Designing a nanobody against a bacterial COQ10 START domain protein

The target is a bacterial protein annotated as a coenzyme Q-binding protein with a COQ10 START domain. The sequence used may be just one domain of it.

Target sequence: MARTHRLHTTTWLPLPRDEVFPFFADAENLAAITPPELAFEIVTPTPIDMRPGALIEYRLGLFGVRFGWRTEITAWEPPYRFVDQQIEGPYRRWHHTHTFVEAAGPDGEPGTQMDDVVRWELPLWPLGEVAYPAVRAQLARIFGYRQRRIRELLIG

Starting nanobody: EVQLVESGGGLVQPGGSLRLSCAASGGTGPIRFMGWFRQAPGKEREFVAAIRMKDGLTAYADSVKGRFTISADNSKNTAYLQMNSLKPEDTAVYYCAKRSDGSPKDWGQGTLVTVSS

In silico complex, binder last:
Amino acid sequence: MARTHRLHTTTWLPLPRDEVFPFFADAENLAAITPPELAFEIVTPTPIDMRPGALIEYRLGLFGVRFGWRTEITAWEPPYRFVDQQIEGPYRRWHHTHTFVEAAGPDGEPGTQMDDVVRWELPLWPLGEVAYPAVRAQLARIFGYRQRRIRELLIG
Amino acid sequence: EVQLVESGGGLVQPGGSLRLSCAASGGTGPIRFMGWFRQAPGKEREFVAAIRMKDGLTAYADSVKGRFTISADNSKNTAYLQMNSLKPEDTAVYYCAKRSDGSPKDWGQGTLVTVSS
């Protein structure tokens, strides 16, 4: 039976939710928060009409191999939440929930807390699990880069 | 010595309104943020609303958005929480908090709000 792995990152920004959510609603901004070595490219023509059922196709490189990835938006609830999942790509399963909650920061500053929760499964169970440590490390690096770039682009 | 004085709590029927005030005194330097937190019996303290004093940016917990309004008067170092359409679930001790540059966050002693028939 395939194992479901989980990654959760939290980012707080000193901005109104109505400014934070649209940044993520624009699929073109995904390239700006993805590490450059992945050579991320959106194939689907932009602008994309974001709604449940919307399909986004992109290409990227990982471990020296270029591949395609097709994502479906399965929930679209602005300005609170959206969900995307892989329908074609390198994982057996990839399910990504984005949530946006108004919250005070550590110092009491008003702002927005953004949470990314990813549930993912490797292909070819159980042998695919041999790659788990490398994949987990790479995902941690990608999401760490994402958090830093989000802050740079939205806060400056 | 910094002092935060909350006022305006009390007993109110469901659907009613209250206005909380929090006046800060005795501090040095400008206040950067003011806000309200609440703690119901047996629950953890939760965020209600906050305001950034320099430009009026606000944030609200989803449970109170549309019903509560935070505002501030910088000349009086005072924050206000207008609470409308109150529900029994809003019953809690409401704590004011403030943050100034270079200082730990300061807390008031709390004011009780009870929403009951």

The site centres on the target's stretch from Val101 to Gly111, where two strands flank a loop carrying Asp107, with Pro16 and Arg17 nearby. Every edit is in the nanobody, whose numbering is sequential rather than by an antibody scheme. All structures and outcomes here are computed predictions, untested by experiment.

What happens with Lys105Arg, in CDR3, where the lysine grazes the target's Pro106 and Asp107? The design ranks worse than the start and has no reliable pose. The charge is unchanged, so arginine's broader tip may be the difficulty.

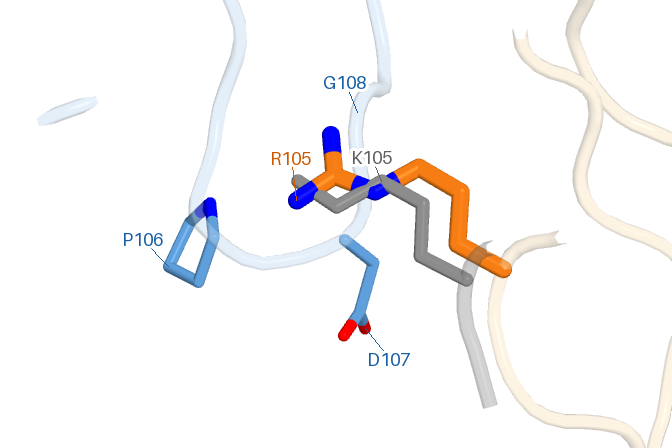
Lys105Arg near the target's Pro106 and Asp107, with the old side chain gray, the new one orange and target residues blue. Dashes in these pictures mark polar contacts in a single prediction; a bond that most other predictions lack is treated as absent in the text.

CDR2's Ala50 rests against the target's Pro110, so how does Ala50Pro fare? It ranks worse, and its placement is uncertain. Proline restricts the backbone and removes an amide hydrogen, which may disturb this part of the nanobody.

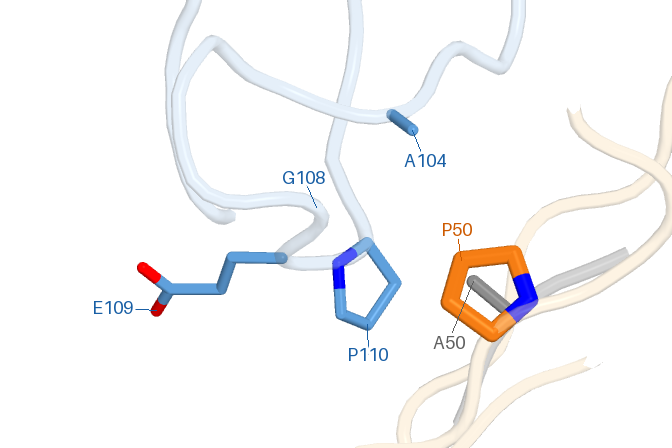
Ala50Pro beside the target's Glu109 and Pro110.

Ala59, also in CDR2, leans on the same target proline. What does Ala59Tyr do? The result ranks worse, with no dependable pose. An aromatic ring can stack on proline, but there is probably too little room here.

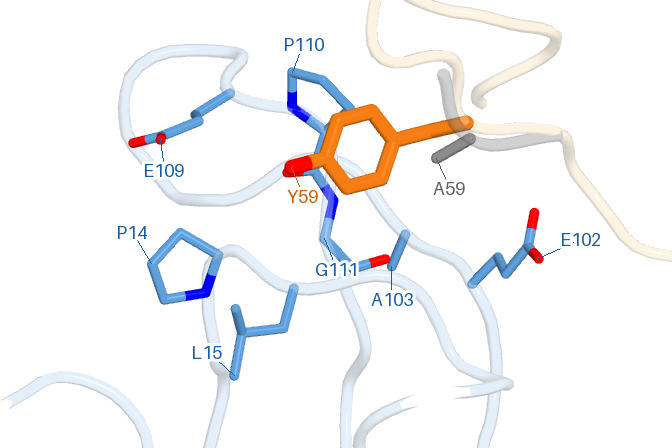
Ala59Tyr laid onto the earlier pose, near the target's Glu102, Ala103 and Pro110.

How about Ala50Gly, which removes the methyl group touching the target's Pro110? This ranks worse too, and the complex is poorly defined. Glycine likely gives up a small nonpolar contact while loosening the backbone.

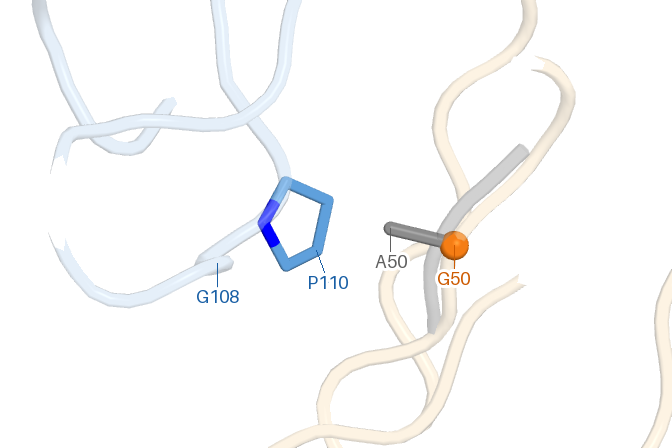
Ala50Gly laid onto the earlier pose, by the target's Gly108 and Pro110.

CDR1's Phe33 lies along the target from Asp107 to Pro110, and Ala50 meets Pro110. What follows from Phe33Arg with Ala50Trp? The pair ranks worse and yields no trustworthy pose. Arginine could suit the acidic loop and tryptophan could crowd the proline, but their effects cannot be separated.

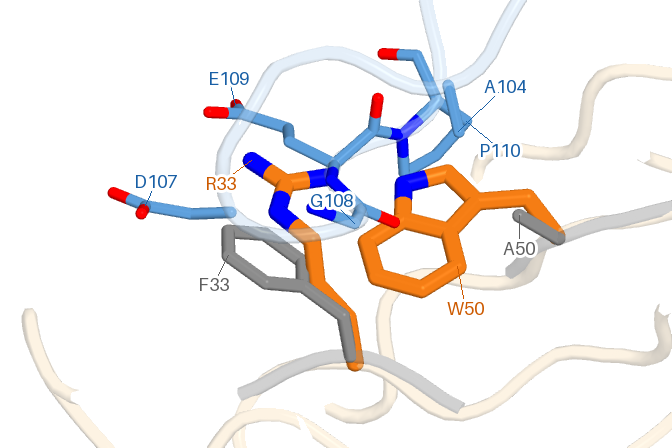
Phe33Arg and Ala50Trp laid onto the earlier pose, along the target's Asp107 to Pro110.

What comes of Thr58Val, at a CDR2 residue that only brushes the target's Glu102 and Pro110? It ranks worse, with the pose left unresolved. Valine keeps threonine's shape but lacks its hydroxyl, though such faint contacts do not explain the result.

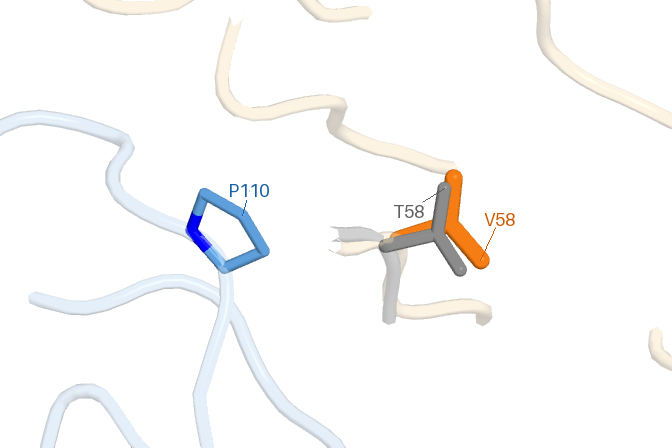
Thr58Val near the target's Pro110.

With the start still the current lead, what does Lys105Leu do at the lysine skimming the target's Pro106 and Asp107? It ranks better and becomes the current lead. Leucine hardly reaches Asp107, and the nanobody's Arg52 loses its salt bridge to the target's Glu109 and its contact with Pro110. The contacts do not explain the gain, though an uncharged side chain may sit better here than lysine or arginine.

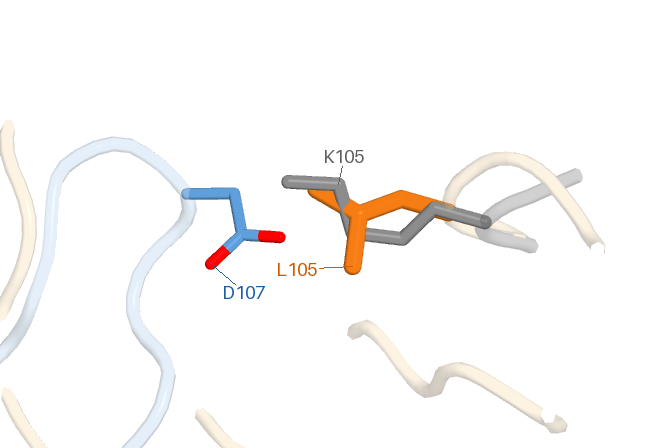
Lys105Leu near the target's Asp107, with the old binder laid onto the new pose.

Neither Pro30 in CDR1 nor Met53 in CDR2 touches the target consistently. What is the effect of Pro30Ser with Met53Trp? The design ranks about the same, and the edits are not kept. Neither new residue makes lasting contact, which probably explains why little changes.

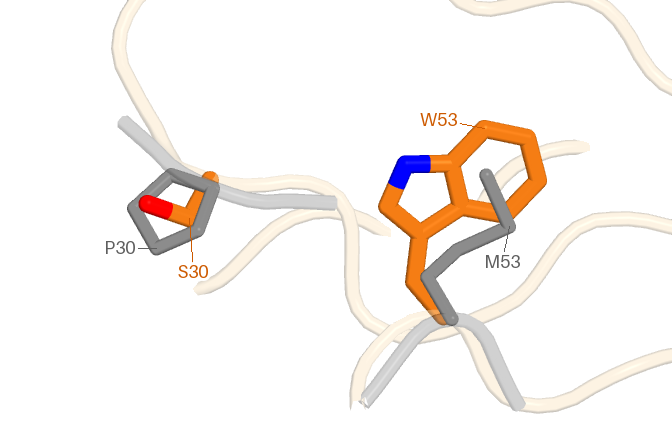
Pro30Ser and Met53Trp, with no target residue close enough to draw.

How does Phe33Asn fare, replacing the ring that spans the target's Asp107 to Pro110? This design ranks better and takes over as the current lead. Asparagine hydrogen-bonds to the backbone of Asp107 and rests on Glu109. The pose shifts, and the salt bridge to Glu109 passes from the nanobody's Arg32 to its Arg52. A compact amide probably suits this acidic loop and its exposed backbone better than a nonpolar ring.

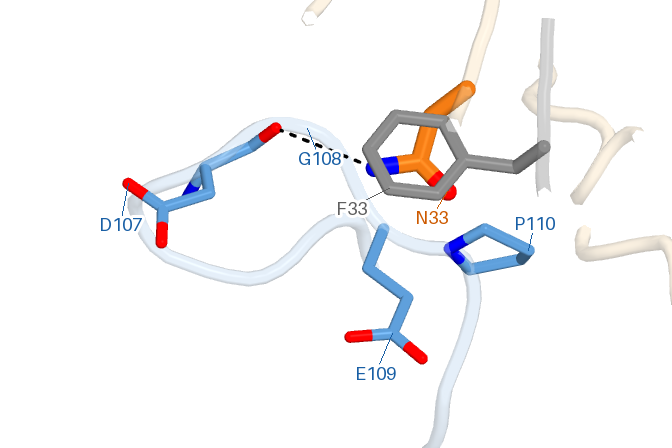
Phe33Asn against the target's Asp107 to Pro110.

Asn33 now bonds to the target's Asp107, while CDR3's Ser100 has no regular contact. What about Asn33Phe with Ser100Asn? Together they rank worse. The ring returns along the loop, the hydrogen bond disappears, and the nanobody's Arg32 again replaces Arg52 at the target's Glu109. Asn100 makes no lasting contact, so reversing the previous edit is the likely cause.

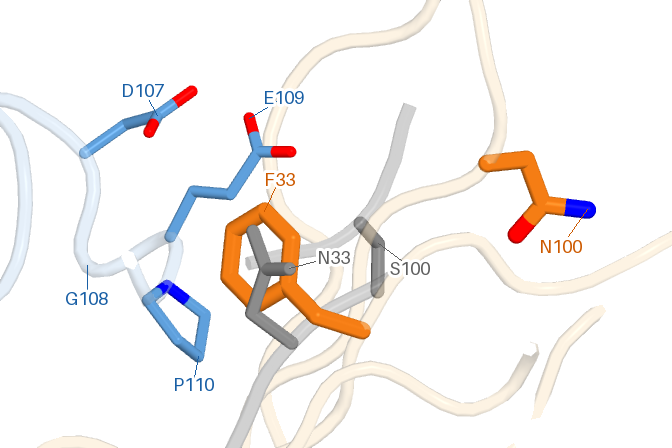
Asn33Phe and Ser100Asn, with the target's Asp107 to Pro110.

And if Asn33Phe, at that same hydrogen-bonding residue, comes with Asp101Lys, at a CDR3 position with no stable target contact? The combination ranks far worse. Phe33 touches the target's Gly108 to Pro110 but misses Asp107, and the nanobody's Tyr60 loses its backbone hydrogen bond to the target's Glu102. Lys101 gains no steady contact, though its reversed charge may add to the cost indirectly.

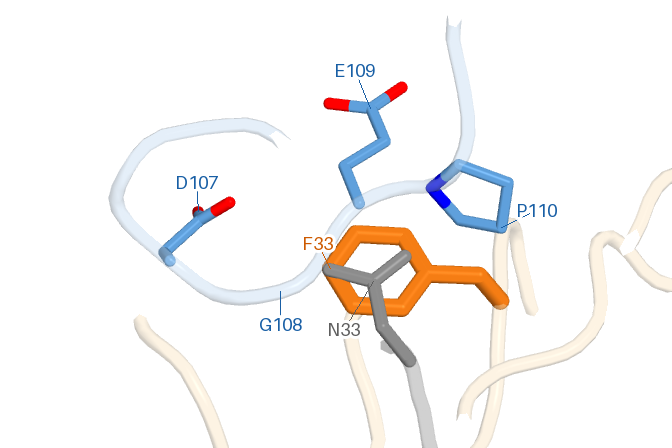
Asn33Phe beside the target's Asp107 to Pro110.

What does Ala50Val make of alanine's contact with the target's Pro110? It ranks far worse, and no reliable pose emerges. Given the proline and glycine results, this spot seems to need both alanine's small size and its ordinary backbone.

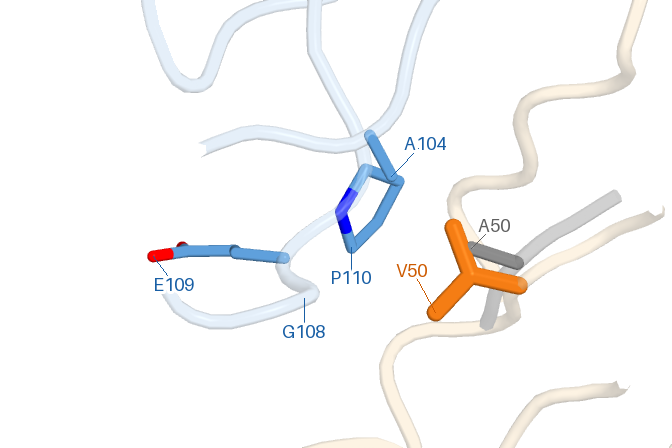
Ala50Val near the target's Ala104 and Pro110.

CDR2's Ile51 just grazes the target's Pro110, and CDR3's Arg99 forms a salt bridge with its Asp107. How do Ile51Arg and Arg99Lys do together? They rank better, and both enter the current lead. Arg51 remains marginal and Lys99 keeps the salt bridge. The nanobody's Phe47 and Asp62 gain contact with the target's Glu102 and Tyr80 respectively, while its Arg52 loses a hydrogen bond to the target's Pro14 backbone. The framework may sit more snugly, but neither edit can be credited alone.

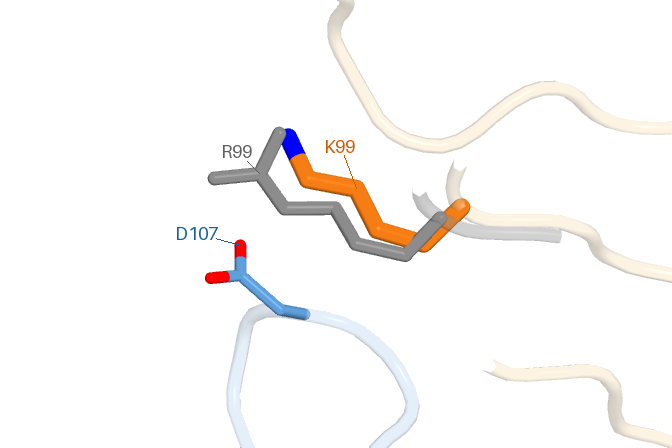
Arg99Lys next to the target's Asp107.

Arg52 in CDR2 pairs with the target's Glu109 and lies against Pro110. What happens with Arg52Gly? The design ranks far worse and has no settled placement. Glycine offers neither charge nor side-chain packing, and its flexibility may also unsettle CDR2.

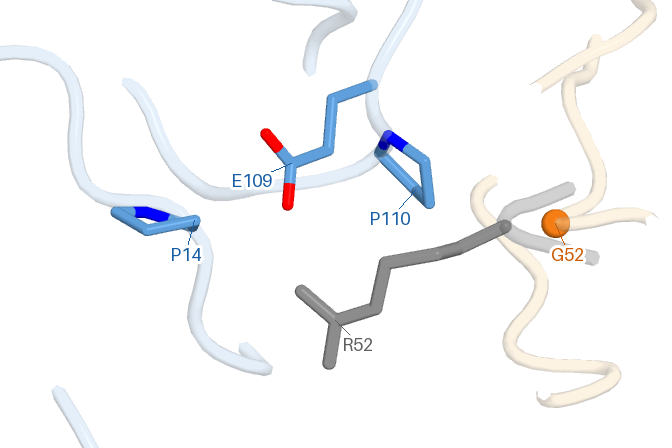
Arg52Gly laid onto the earlier pose, near the target's Pro14, Glu109 and Pro110.

What about Ala59Ile, at the other alanine resting on the target's Pro110? It ranks worse. Isoleucine keeps that contact and also reaches the target's Glu102, Ala103 and Gly111, but the nanobody's Tyr60 loses its hydrogen bond to Glu102, and its Asp62 leaves the target's Tyr80. As with tyrosine, added bulk probably holds the surfaces apart.

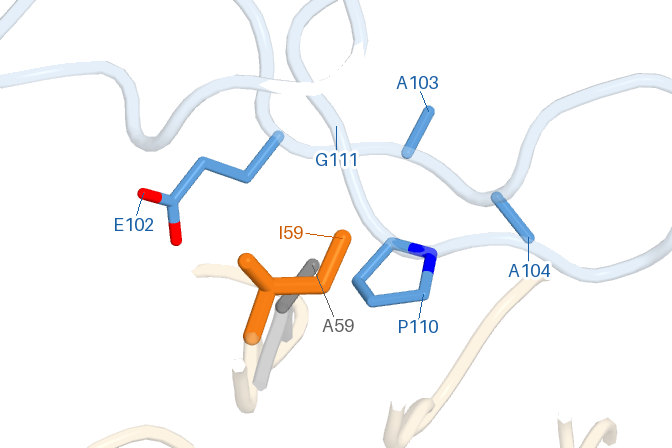
Ala59Ile among the target's Glu102, Ala103, Pro110 and Gly111.

In the current lead, Asn33 bonds to the target's Asp107 backbone and touches Gly108 and Glu109. How does Asn33Phe fare alone? It ranks far worse. The ring covers Asp107 to Pro110 without the hydrogen bond, the pose shifts, and the nanobody's Phe47 leaves the target's Glu102 and Ala103. Broader coverage of the loop apparently cannot make up for these losses.

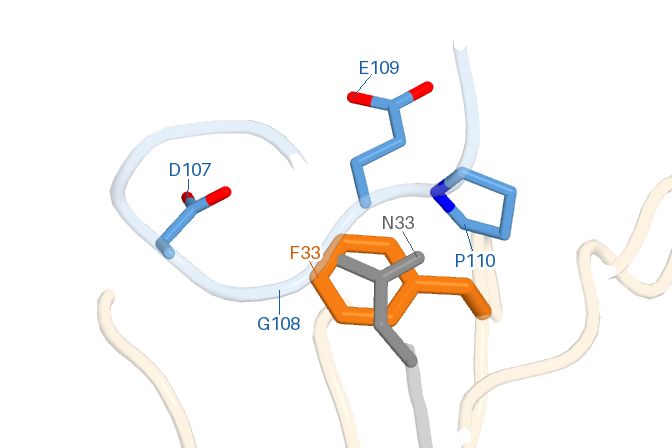
Asn33Phe along the target's Asp107 to Pro110.

What does Asn33Ser do to that same hold on the target's Asp107 to Glu109? The variant ranks worse and is dropped. Serine touches only Glu109, and the nanobody's Arg52 loses its salt bridge there. Although polar, serine is probably too short to reach the Asp107 backbone.

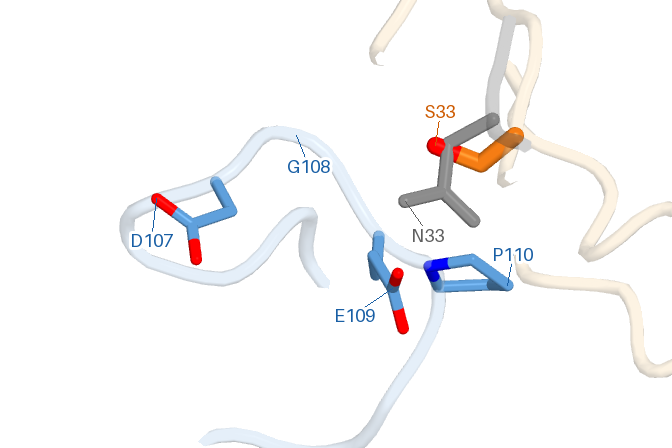
Asn33Ser by the target's Asp107 to Pro110.

The best design overall carries Phe33Asn, Ile51Arg, Arg99Lys and Lys105Leu. It ranks far better than the start, and its interface is predicted with confidence.

Final nanobody: EVQLVESGGGLVQPGGSLRLSCAASGGTGPIRNMGWFRQAPGKEREFVAARRMKDGLTAYADSVKGRFTISADNSKNTAYLQMNSLKPEDTAVYYCAKKSDGSPLDWGQGTLVTVSS

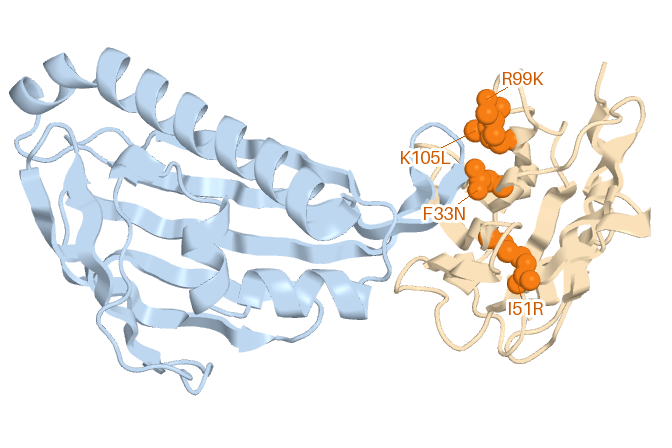
The final complex, with the target pale blue, the nanobody pale orange and the changed side chains as orange spheres.

For this target, the predictions favor meeting the acidic loop with an amide and positive charges: the nanobody's Asn33 at the backbone of Asp107, Lys99 at its side chain, and Arg52 at Glu109. Around the target's Pro110 they favor alanine at nanobody positions 50 and 59, with Leu57 alongside. At the edge of the interface, position 105 does better with leucine than with lysine or arginine.

The nanobody's framework, never edited here, carries the rest of the modelled interface. Its Phe47 lies on the target's Glu102 to Ala104, its Tyr60 and Lys65 engage Glu102, and its Asp62 pairs with the target's Arg17. The predictions weigh against phenylalanine or serine at nanobody position 33, extra bulk at 50 or 59, proline at 50, glycine at 50 or 52, and valine at 58.